# Designing a nanobody against an Ignavibacteriota nucleotidyltransferase

Target, the nucleotidyltransferase: MAEIPDNVKNIIEKLISKLEINQIRIDKAILFGSYAEGKYDEWSDIDLALVSKDFSGSRFYDNLKVLDAALDIDSGISPMTYLPDDFTPDNLFVRDILRKGIQIR

Starting nanobody, numbered sequentially: EVQLVESGGGLVQPGGSLRLSCAASGFTFRKYVMSWVRQAPGKGLEWVSYINRKGSRTNYADSVKGRFTISRDNSKNTLYLQMNSLRAEDTASYYCARGVSLTRIDGVWGQGTLVTVSS

All structures and outcomes here are computed predictions, and none has been checked by experiment.

## 1. K31N

Problem: What happens when K31N replaces a charged lysine with a neutral amide in the binder's CDR1?

Solution: The variant ranks about level with the start, which remains the incumbent. Neither can be placed reliably on the target, so there are no contacts to compare.

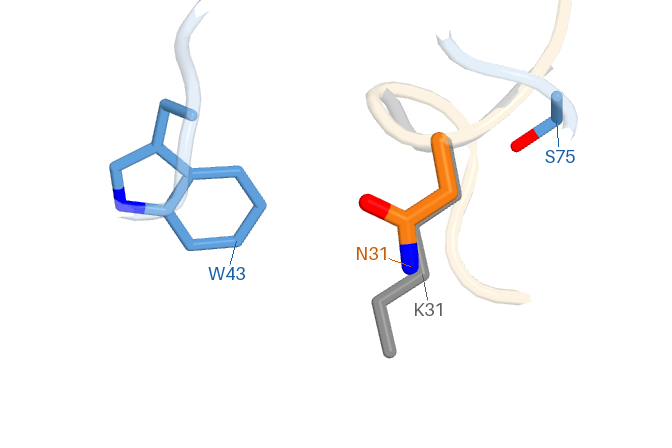
K31N near target W43 and S75, with the old side chain gray, the new one orange and target residues blue. The close-ups each come from a single predicted structure, whose polar contacts are dashed; only those that persist from model to model count as bonds in the text.

## 2. Y50A/N52R

Problem: How does the binder fare with Y50A/N52R, which removes a ring and adds a positive charge in CDR2?

Solution: It ranks lower and is discarded. The pose is still uncertain, and neither mutation can be singled out.

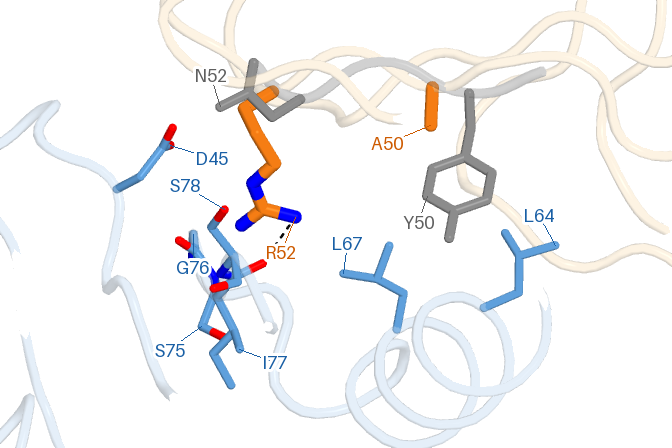
Y50A/N52R with target D45, L64, L67 and S78.

## 3. Y32W

Problem: What does the larger ring of Y32W do in CDR1?

Solution: Predicted affinity is higher, and this variant becomes the incumbent. A credible pose emerges, with W32 resting against target S75. The broader ring may help seat the loop.

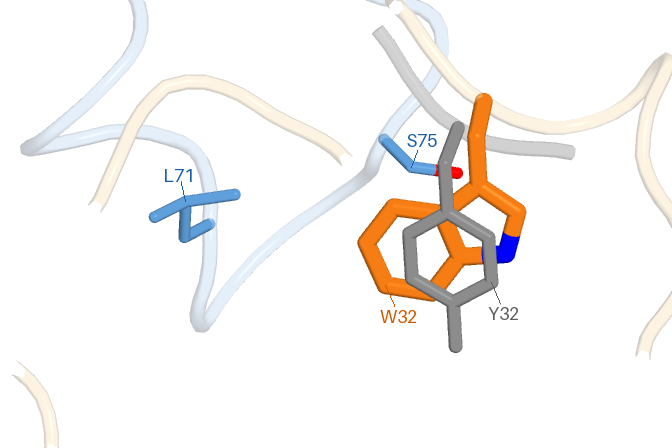
Y32W beside target L71 and S75.

## 4. N52D/K54Y

Problem: N52D/K54Y gives CDR2 an acid and trades a lysine for a ring. How does it compare?

Solution: It is inferior by the score. Binder N52 had hydrogen-bonded to target D45, whereas D52 puts a negative charge beside that acid. Y54 gives up lysine's contacts with target S44 and D45 and engages W43. Repulsion is a plausible cause, though the mutations are not separated.

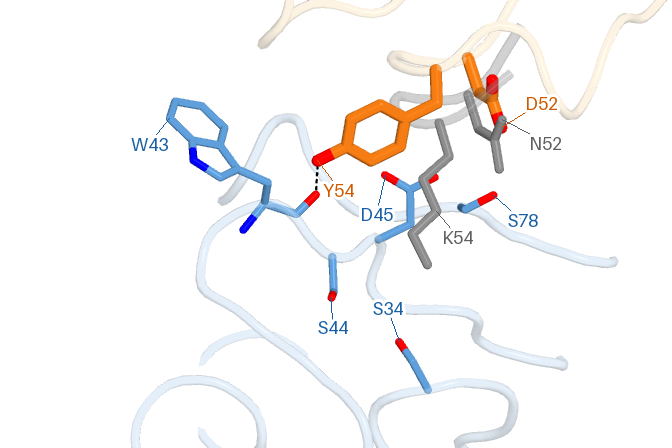
N52D/K54Y with target W43, S44 and D45.

## 5. R53H

Problem: What follows when R53H puts a compact ring in place of a CDR2 arginine?

Solution: The variant ranks lower. Binder R53 formed a salt bridge with target D74 and hydrogen bonds with S44, D45 and S75. Histidine still meets D45 and G76 and bonds to the W43 backbone, but appears too short for the wider network. Binder T28 and W32 also lose contacts.

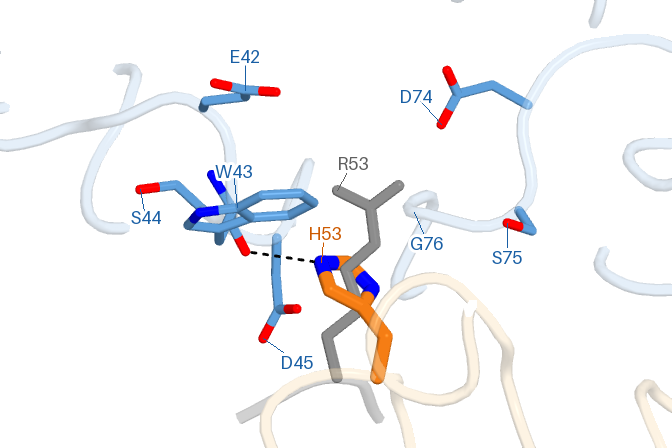
R53H among target W43, S44, D45, D74 and S75.

## 6. S101Q

Problem: Does S101Q, lengthening a polar side chain in CDR3, make a difference?

Solution: Predicted affinity is essentially unchanged, so the Y32W incumbent stays. Serine only grazes target D68 and L71. Glutamine lies more fully against L71, to no evident benefit.

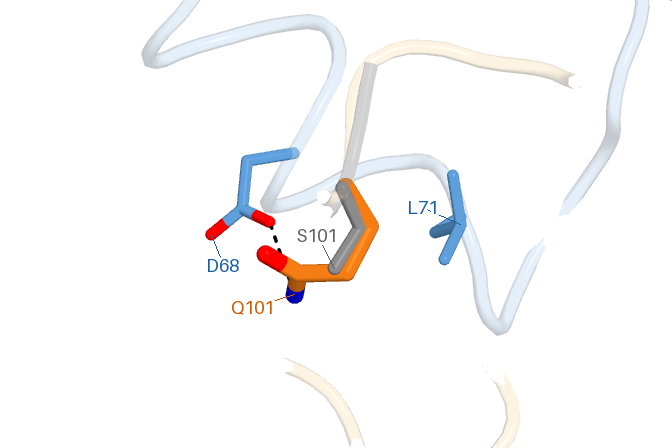
S101Q near target D68 and L71.

## 7. V33N

Problem: V33N exchanges a nonpolar CDR1 residue for an amide. What is the effect?

Solution: The variant is far inferior by the score. Binder V33 sat against target L67, and with asparagine the pose becomes unreliable. A leucine offers an amide no side-chain hydrogen bonds, so this spot probably needs a hydrophobic partner.

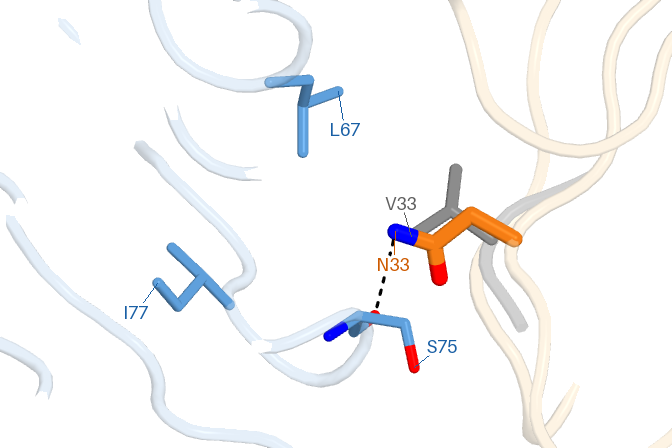
V33N with target L67, S75 and I77.

## 8. K31A/K54R

Problem: How does K31A/K54R perform, shortening one lysine in CDR1 and turning another into arginine in CDR2?

Solution: It ranks higher and takes over as incumbent. Binder A31 keeps the backbone hydrogen bond to target S75 and adds contact with W43. R54 retains its backbone bond to target D45 and exchanges contact with S44 for a salt bridge to D41.

Elsewhere, binder L102 and T103 gain hydrogen bonds to target D68, while R53 loses its bridge to D74. Either mutation, or both, could account for the gain.

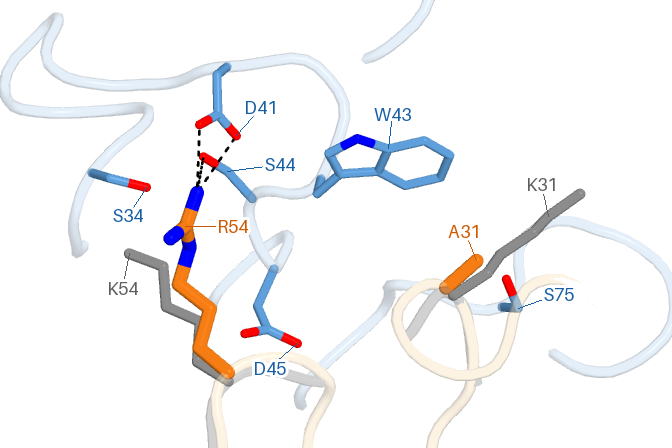
K31A/K54R with target D41, W43, D45 and S75.

## 9. A31I

Problem: What comes of A31I, which places a larger, branched side chain in CDR1?

Solution: Predicted affinity is lower. Like alanine, isoleucine touches target W43 and bonds to S75 through its backbone. However, binder T28 leaves W43 and T103 loses a hydrogen bond to target D68. The bulk may shift the binder slightly, even though R53 regains target D74.

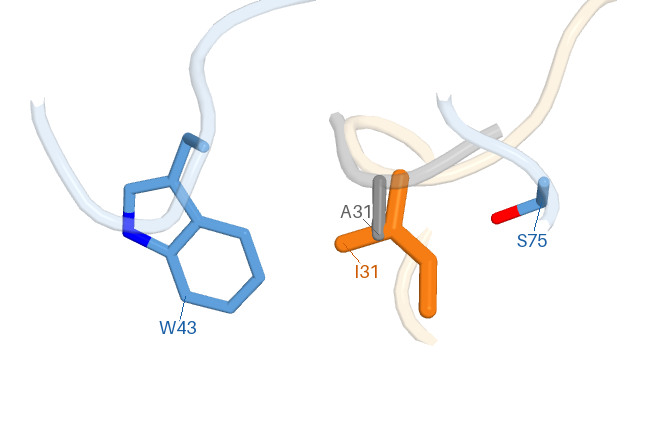
A31I beside target W43 and S75.

## 10. V100D

Problem: How does CDR3 respond to the negative charge of V100D?

Solution: The variant ranks far lower. Aspartate lies against target L64 and L67 just as valine did, and holding a charge against leucines is probably costly. Binder Y50 and L102 also lose hydrogen bonds to target F60 and D68, respectively.

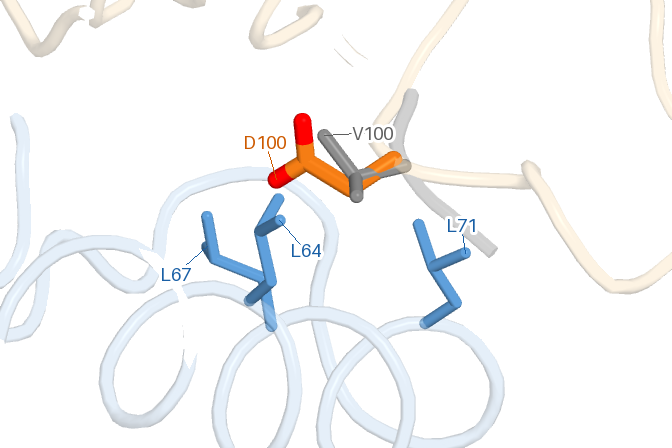
V100D with target L64, L67 and L71.

## 11. R53G

Problem: R53G removes a CDR2 side chain altogether. Where does that leave the design?

Solution: Predicted affinity is much lower. Arginine engaged target S44, D45, S75 and G76, while glycine merely brushes D45. Together with R53H, this suggests that the site needs arginine's reach and hydrogen-bond donors.

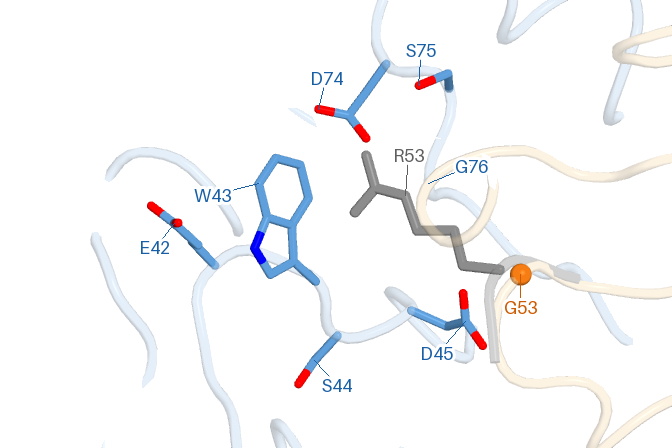
R53G among target S44, D45, S75 and G76.

## 12. N52R

Problem: What does N52R do in CDR2 when made alone?

Solution: It is far inferior by the score. Binder N52 nestled against target D45 and hydrogen-bonded to it, but with arginine no dependable pose remains. Although the charge complements D45, the side chain may be too large. Given the N52D/K54Y result too, a small neutral amide seems the better fit.

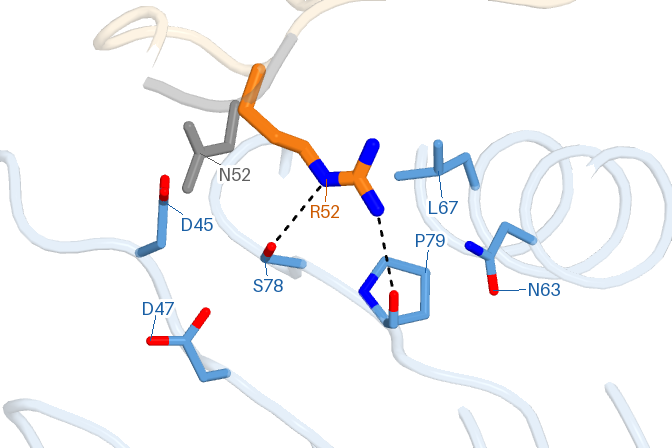
N52R with target D45, D47, N63 and S78.

## 13. R57I

Problem: How does R57I, from charged to hydrophobic in CDR2, affect the ranking?

Solution: The variant ranks lower. Binder R57 made a salt bridge with target D47 and hydrogen bonds with S78 and the P79 backbone. Isoleucine touches target F32, D47 and M80 but cannot supply those polar interactions, which likely explains the drop.

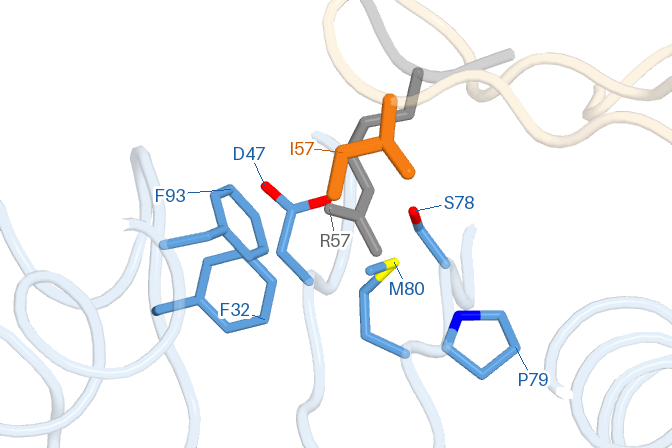
R57I with target F32, D47, S78, P79 and M80.

## 14. Y50G/R57Y

Problem: Y50G/R57Y takes a tyrosine from one CDR2 position and installs one at another. What results?

Solution: Predicted affinity is far lower, and the pose is no longer trustworthy. Binder Y50 had covered target F60, N63, L64 and L67, while R57 paired with D47. Glycine has no side chain and tyrosine no positive charge, so either mutation could be responsible.

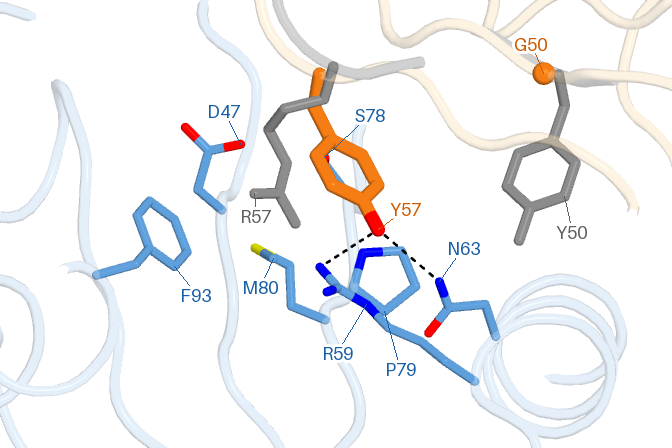
Y50G/R57Y with target D47, N63, S78 and M80.

## 15. N59F

Problem: What happens when N59F swaps an amide for an aromatic ring in CDR2?

Solution: The two designs are comparable by the score, and the incumbent stays. Phenylalanine keeps contact with target F60 and adds M80, but forfeits asparagine's hydrogen bond to N63. Binder R57 also loses its hold on target S78 and M80, so gains and losses may cancel.

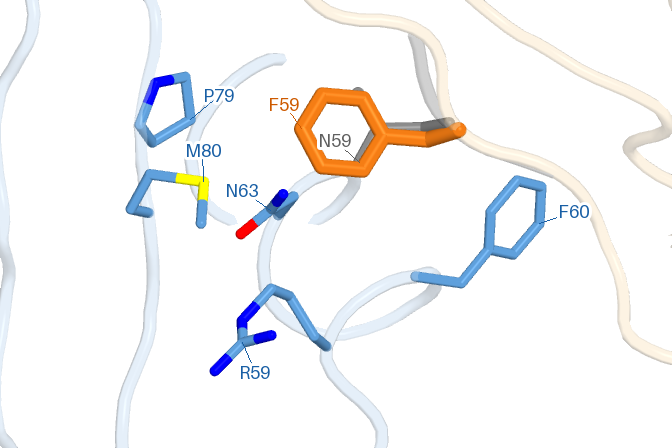
N59F near target F60, N63 and M80.

## 16. Y50F

Problem: What is the effect of Y50F, which deletes a hydroxyl from a CDR2 ring?

Solution: The variant ranks higher and becomes the incumbent. Phenylalanine loses the hydrogen bond to the backbone of target F60 but still covers F60, N63, L64 and L67. This mostly nonpolar patch may suit a ring with no hydroxyl to bury. In CDR3, S101 settles against target D68, while V100 withdraws from L64 and L67.

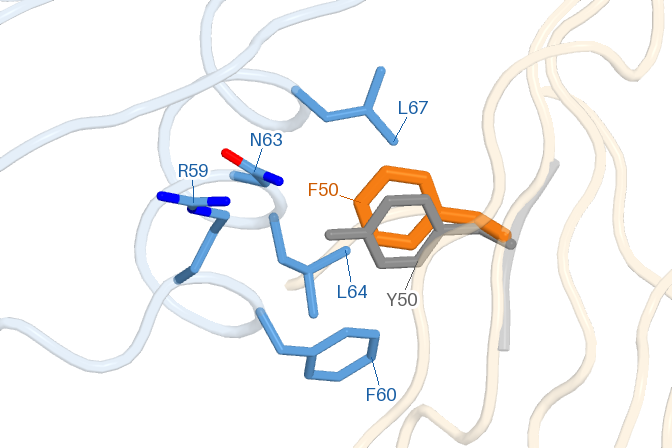
Y50F with target F60, N63, L64 and L67.

## What this target favors

The best design carries K31A/Y32W/Y50F/K54R. It ranks far higher than the start, and its interface is predicted with confidence.

Final nanobody: EVQLVESGGGLVQPGGSLRLSCAASGFTFRAWVMSWVRQAPGKGLEWVSFINRRGSRTNYADSVKGRFTISRDNSKNTLYLQMNSLRAEDTASYYCARGVSLTRIDGVWGQGTLVTVSS

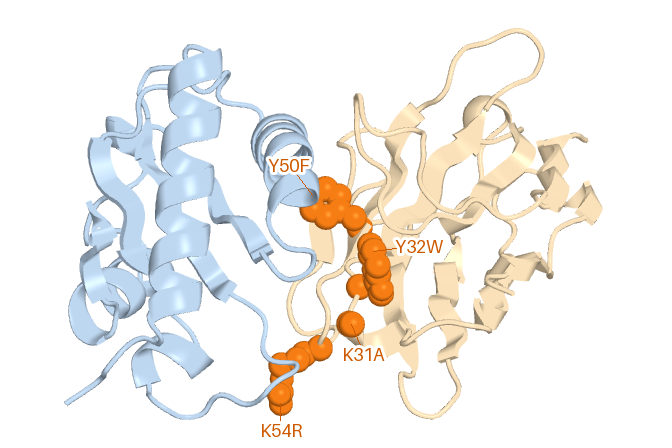
The whole final complex, with the target pale blue, the binder pale orange and side chains that differ from the start as orange spheres.

On the helical patch of target F60, L64 and L67, the predictions favor nonpolar partners: binder F50 and V33, joined by framework W47. Binder S101 through R104 lie along target D68, with R104 bridging to D72, though this stretch is little explored.

Around the target's acidic D45 and D47, they favor a small neutral hydrogen-bonding residue at binder position 52 and arginines at 53 and 57. Near target W43 and S75, they favor tryptophan at binder position 32 and alanine over isoleucine at 31. Arginine at binder position 54 is supported only jointly with A31, and its bridge to target D41 is absent from the final model.

Binder positions 59 and 101 tolerate the substitutions tried. The predictions argue against an amide at 33, an acid at 100, arginine or probably an acid at 52, and shorter replacements for R53 and R57.